The target was a flavin reductase from a Clostridiales bacterium.

Target sequence: MKNVAQSELFVQLEKHLSGKGCFLVTGKDQPNFMTIGWATAGIMWGKPVAMVAVRLSRYTHEKLDACKEFTICIPKDGELTKELAFAGVKSGRAFDKAAELNFRYLPAEKTAVPLLDRCSAAYECRVIYETEMHEAHLDPEIVKRFYREGDYHTLYFGEILACHQF

Starting minibinder sequence: GREERVYELAEKLLGPVGRLIRQEQIYIDEDARKLVKELIKELEKFPGIDVKKMKKALEKGKAFDVMVAYFDAIDDFEELIKKEQ

Co-folded model of the target and the binder:
């Protein structure tokens, strides 16, 4: 596991987010993960920050609200296609996804939230700001496309505490 | 064989399923719809496989429901094939 600057991972992150997704991990004692495609990384408040979006209805939402830490795990190129599809659809409330998909949780360097094995890179993050989306502040075409039935995302902004290349 | 065709279609759907999940889509797109229809047709050839959930989800068109039904049907199919072996 090699520590890297967050800027070294952004192209890899964007490639996977625009592809089949990445894993969002949260929960300290009983971790859970889901597949995400809506995230970004950059600078906010003078700090390296990753932002992830999670719908109110997802089990991960309540876990992340309680935990206030998360990791983003980037699959190896061309790998984990089935695992990404499953983790994006099945709820950790009903399934032990790590056991079902044969993942191991690995200790992280800075966060109590672990990393997933079988990935090529990771971010370790601590939530420093979160906000709910409001319909009135969204472009109407976004509301029409993604929020016809409500279930807005919460935006979680995590200070990036460490980045790893595996 | 007919079993191989089911597995081929299931694998082809992983791309469109991943896209739907990544894009947070409410409704199924036409690429995924076509593949789901094909998969239903192939699954119907096997006695003991119930595609009712999948058909209902496809009629309503909500992407999440379709993908849940997809995984449930594939789980059922895999269990059927194990028993026959």
């Amino acid at each position: 596991m090699k520590n890297v600057a967050q800027s070294e991972l952004f192209v890899q992150l964007e490639k996977h987010l625009s592809g089949k997704g990445c894993f969002l991990v949260t929960g300290k004692d009983q971790p859970n993960f889901m597949t995400i495609g809506w995230a970004t990384a950059g600078i906010m408040w003078g700090k390296p920050v990753a932002m992830v979006a999670v719908r109110l209805s997802r089990y991960t939402h309540e876990k992340l609200d309680a935990c206030k830490e998360f990791t983003i795990c980037i699959p190896k190129d061309g790998e984990l296609t089935k695992e990404l599809a499953f983790a994006g659809v099945k709820s950790g409330r009903a399934f032990d996804k790590a056991a079902e998909l044969n993942f191991r949780y690995l200790p992280a360097e800075k966060t109590a939230v672990p990393l997933l094995d079988r990935c090529s890179a990771a971010y370790e993050c601590r939530v420093i700001y979160e906000t709910e989306m409001h319909e009135a502040h969204l472009d109407p075409e976004i509301v029409k496309r993604f929020y016809r039935e409500g279930d807005y995302h919460t935006l979680y902004f995590g200070e990036i505490l460490a980045c790893h290349q595996f | 064989g007919r079993e191989e065709r089911v597995y081929e279609l299931a694998e082809k759907l992983l791309g469109p399923v991943g896209r739907l999940i990544r894009q947070e889509q409410i409704y199924i797109d036409e690429d995924a719809r076509k593949l789901v229809k094909e998969l239903i047709k192939e699954l119907e050839k096997f006695p003991g496989i119930d595609v009712k959930k999948m058909k209902k989800a496809l009629e309503k068109g909500k992407a999440f429901d379709v993908m849940v039904a997809y995984f449930d049907a594939i789980d059922d199919f895999e269990e059927l094939i194990k028993k026959e072996q």

All structures and binding effects described here were computed rather than measured.

The first design mutated the binder from Q to E at position 25 and K to R at position 62, both in loops. Predicted affinity was higher. Q25 had lacked a stable partner, whereas E25 formed a salt bridge with target R145, and R62 kept the lysine's bridge to target E149. The new charge pair was the likelier cause, though neither mutation was tested alone. This became the working design.

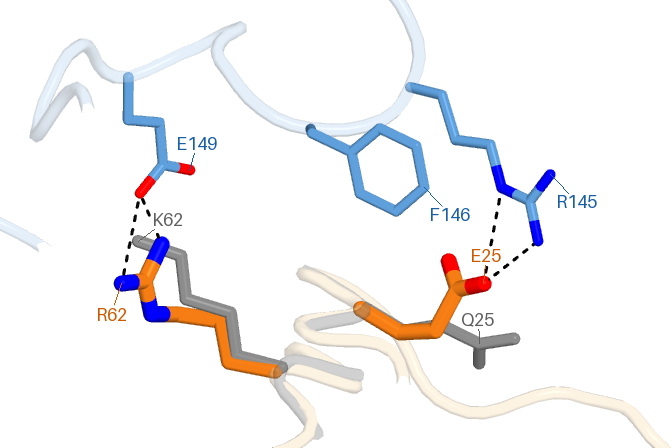
Q to E at position 25 and K to R at position 62, with old side chains in gray, new ones in orange, and target R145, F146 and E149 in blue. Dashes in these pictures mark polar contacts in a single prediction; the text follows the consensus of the predictions, so the two can differ.

Next came R to A at position 22, in helix 1, which was predicted to boost binding greatly. The arginine had hydrogen-bonded to the target backbone at L17, S18 and G19. Alanine instead made a backbone-to-backbone hydrogen bond with target G37, while binder R19 and Q23 gained contacts around target S18 and G19. Removing a long side chain probably let the helix settle better against this surface. A22 was carried forward.

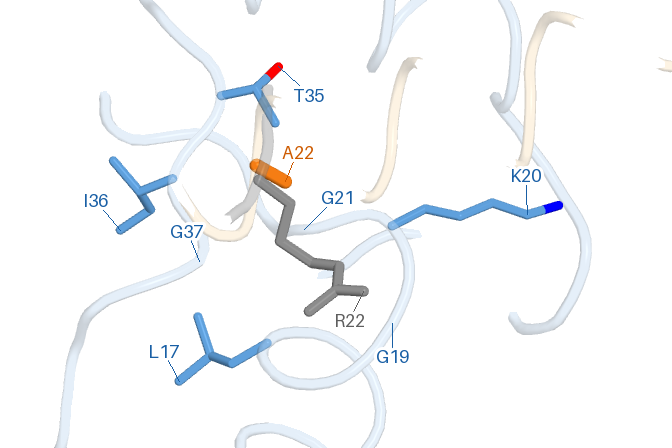
R to A at position 22, beside target L17, G19, K20 and G37.

Three mutations were then combined: E to D at position 24, I to A at position 26 and F to L at position 71. The modelled interaction became much weaker. In the loop, D24 retained the salt bridge to target R55, but A26 only grazed target F146, against which isoleucine had packed. On helix 4, L71 largely lost the ring's packing against target A85, F86 and V89. Reduced hydrophobic contact was a plausible cause, and the mutations were dropped.

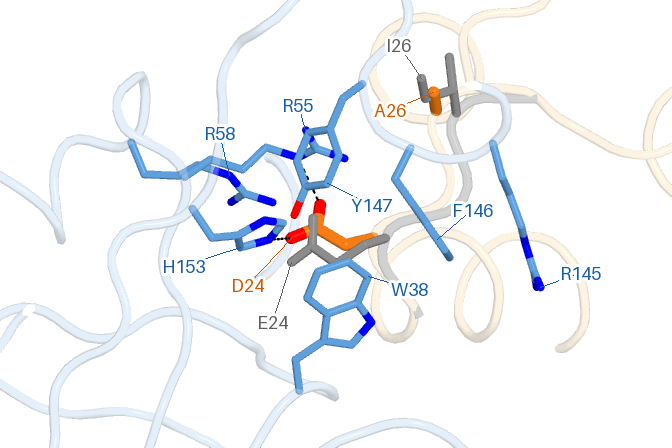
E to D at position 24 and I to A at position 26, with target W38, R55, F146 and H153.

Pairing R to Y at position 19 with E to D at position 25 was expected to reduce affinity. Tyrosine on helix 1 lay against target G19 as arginine had, and D25 still bridged to target R145. The contacts did not explain the loss, and the working design stood.

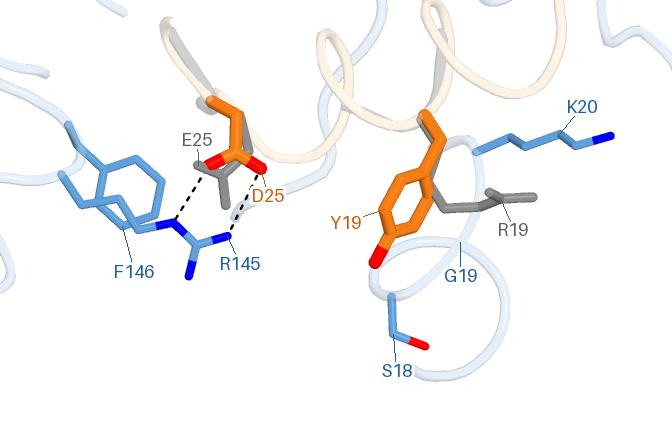
R to Y at position 19 and E to D at position 25, near target G19 and R145.

Another design carried L to I at position 14, R to F at position 19 and E to L at position 24. Its predicted affinity was far lower, and it was discarded. The two helix 1 positions kept their contacts with target K82 and G19. L24 still touched target W38 and F146, but lost glutamate's salt bridge and backbone hydrogen bond to target R55 and its hydrogen bond to target H153. Leaving those polar partners unsatisfied probably contributed.

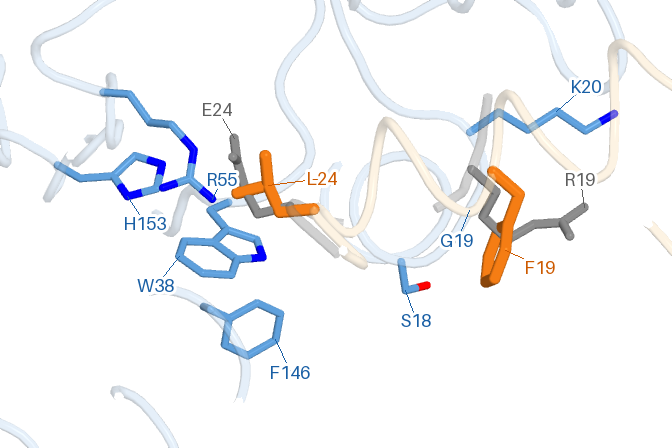
E to L at position 24 and R to F at position 19, with target G19, W38, R55 and H153.

R to T at position 19 with D to R at position 75 was predicted to be neutral. Threonine preserved the contact with target G19, and position 75, on helix 4, had no lasting target contact with either charge. Neither mutation was kept.

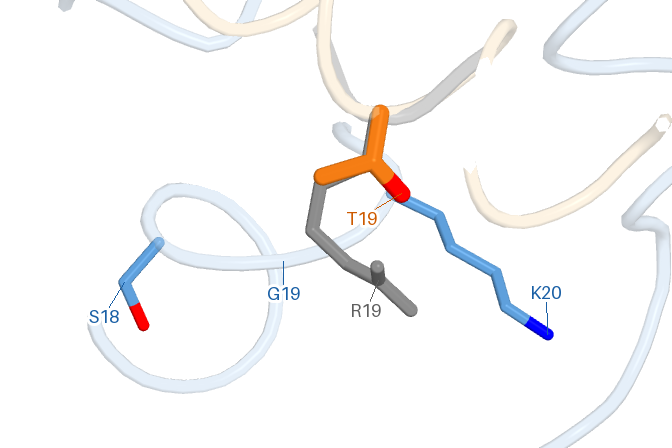
R to T at position 19, beside target S18, G19 and K20.

When R to T at position 19 was joined by D to P at position 29, predicted affinity stayed about the same. T19 again met target G19, and loop position 29 had no stable partner before or after. The working design was unchanged.

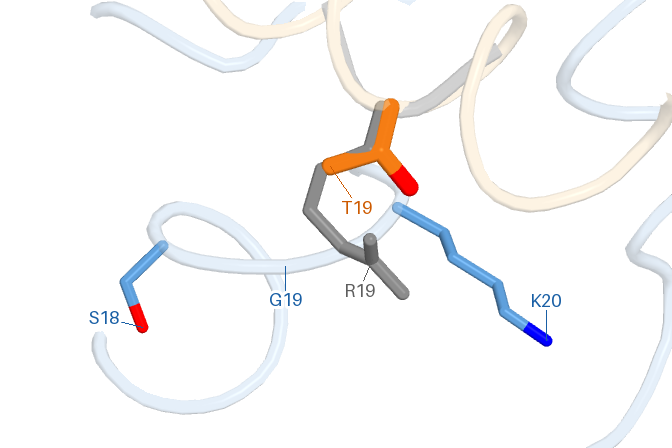
Target S18, G19 and K20 around the mutation of R to T at position 19.

E to A at position 38 and F to E at position 64 left the modelled interaction about as strong, and were not adopted. Position 38, on helix 2, lay outside the interface. On helix 4, E64 kept the contact with target V89 and added a salt bridge to target R58, perhaps only enough to offset the loss of the aromatic ring.

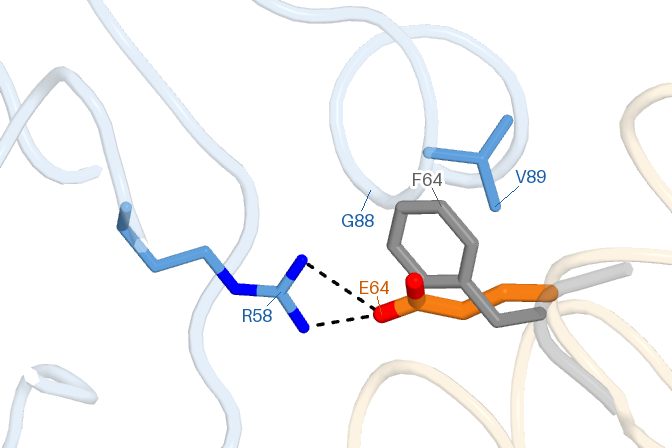
F to E at position 64, with target R58, G88 and V89.

On its own, R to T at position 19 was predicted to be neutral and was not retained. Both residues rested against target G19, suggesting that this contact needed neither arginine's length nor its charge.

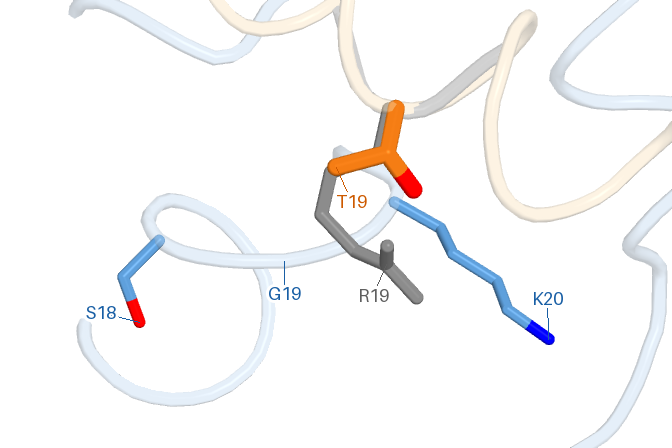
R to T at position 19, facing target S18, G19 and K20.

E to Y at position 25 together with D to N at position 72 was predicted to diminish binding. Tyrosine packed against target R145 and F146 in place of the salt bridge to R145. On helix 4, asparagine scarcely reached target K90, which aspartate had bridged. Either lost charge pair could have mattered, and the working design kept both acids.

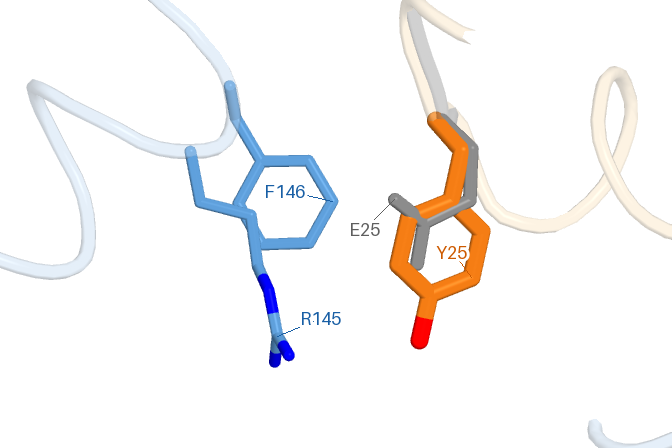
E to Y at position 25, beside target R145 and F146.

The next design combined G to T at position 15, R to H at position 62 and V to Y at position 68. No real change in affinity was expected. T15, on helix 1, gained packing against target K20, and Y68, on helix 4, added packing and a backbone hydrogen bond with target K90. H62 traded the salt bridge to target E149 for a hydrogen bond. Gains and losses may have cancelled, and none of the three was kept.

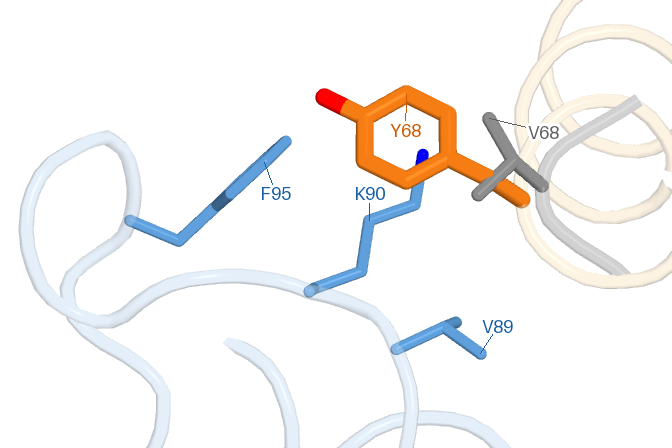
V to Y at position 68, with target V89, K90 and F95.

G to E at position 15, I to V at position 21 and V to D at position 68 were together expected to enhance affinity. E15 packed against target K20 and T81, which glycine had hardly reached, and V21 on helix 1 maintained contact with target G88 and V89. D68 stayed against target V89 while adding a salt bridge and a backbone hydrogen bond with target K90. These gains apparently outweighed any repulsion from binder K53, now close to that lysine, although no single mutation could be credited. All three entered the working design.

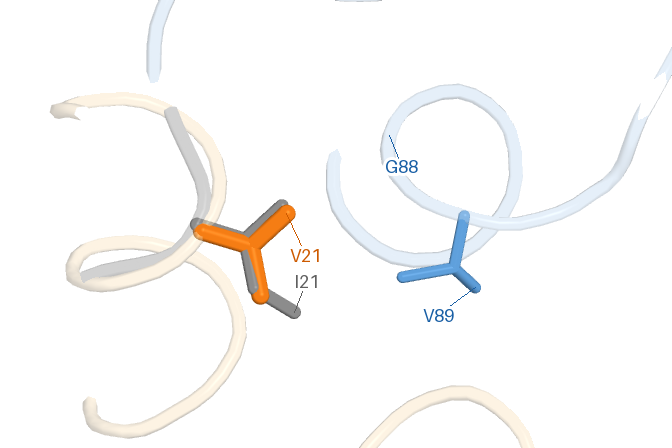
I to V at position 21, against target G88 and V89.

Within helix 1, E to D at position 11, L to I at position 14 and R to T at position 19 made little difference to predicted affinity. Position 11 had no stable partner either way. I14 kept target K82 while exchanging T81 for A85, and T19 only brushed target G19 and K20. The working design stayed as it was.

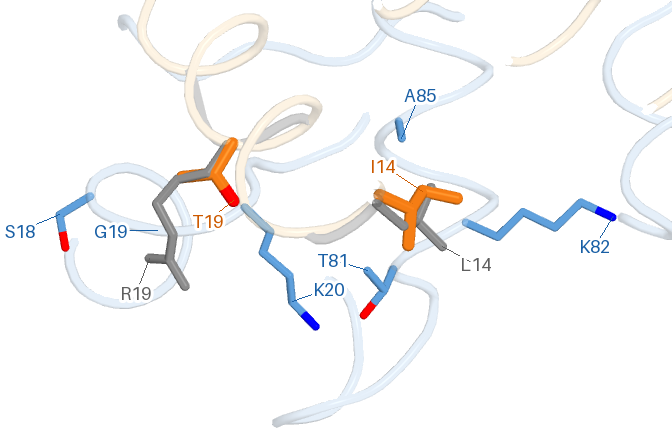
L to I at position 14 and R to T at position 19, with target G19, K20, T81, K82 and A85.

R to T at position 19, tried alone on this working design, was predicted to be neutral. Arginine's packing against target G19 and K20 mostly disappeared, so it probably contributed little. R19 remained in place.

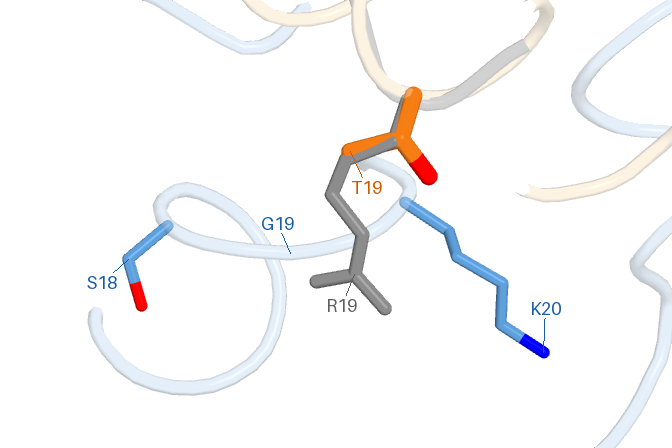
R to T at position 19, near target S18, G19 and K20.

G to F at position 18 with E to Q at position 24 was predicted to be strongly deleterious, and the pair was rejected. The binder could not be placed reliably on the target, so any explanation was tentative. G18, on helix 1, had lightly touched target A85, and a bulky ring might not have fitted there. Glutamine also lacked the charge that had paired E24 with target R55.

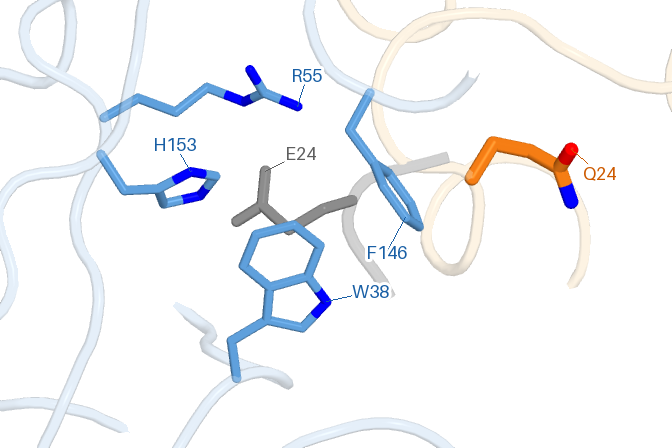
E to Q at position 24, laid onto the working design's pose, with target W38, R55, F146 and H153.

With D to N at position 72 alone, the modelled interaction was about as strong, and the mutation was not kept. A hydrogen bond replaced the salt bridge to target K90. This hinted that Y25 had caused the earlier loss alongside N72, although binder D68 now offered the lysine another acid and might have masked a cost.

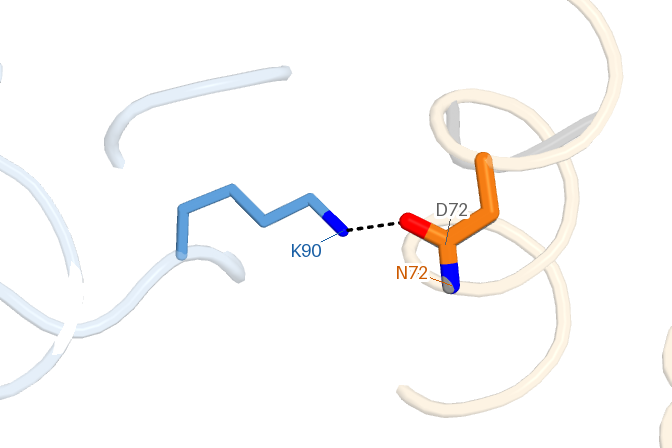
D to N at position 72, beside target K90.

A to S at position 10, R to T at position 19 and D to S at position 68 left predicted affinity essentially unchanged, and were not carried forward. Position 10, on helix 1, stayed out of the interface, and T19 touched target G19. S68 hydrogen-bonded to target K90 instead of forming a salt bridge, which suggested that one acid there, binder D72, might suffice.

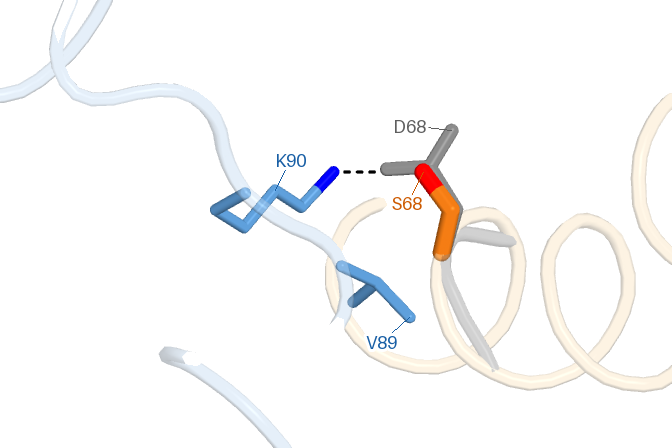
D to S at position 68, with target V89 and K90.

The best design overall differed from the start at E15, V21, A22, E25, R62 and D68. Its predicted affinity was far higher, and its interface was modelled with confidence.

Final minibinder sequence: GREERVYELAEKLLEPVGRLVAQEEIYIDEDARKLVKELIKELEKFPGIDVKKMKKALEKGRAFDVMDAYFDAIDDFEELIKKEQ

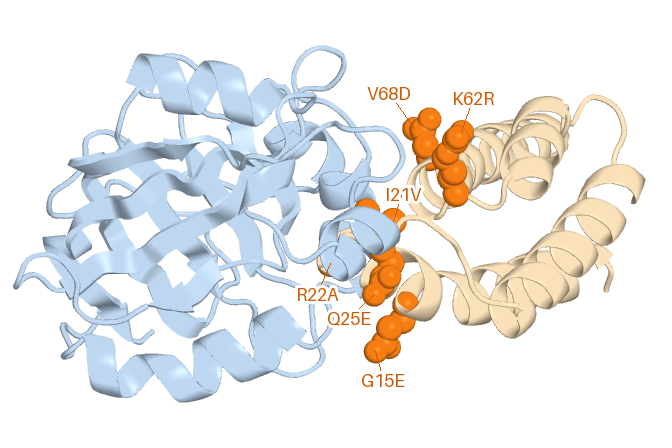
The whole final complex, with the target in pale blue, the binder in pale orange and the side chains that differ from the start as orange spheres.

The predictions favored a small residue at binder position 22, with its backbone bonded to target G37, the one gain traced to a single mutation. Evidence from combined mutations favored glutamate at 24 for target R55 and H153, glutamate at 25 for target R145, and substantial hydrophobic side chains at 26 and 71 for target F146 and the patch around A85, F86 and V89. Binder E15, V21 and D68 were favored as a set, and either acid facing target K90, at 68 or 72, could become a neutral hydrogen-bonding residue while the other remained. Binder position 19 tolerated threonine, and 64 tolerated glutamate. The predictions argued against arginine at 22 and, less directly, against replacing binder E24 or E25, shrinking I26 and F71, or adding bulk at G18.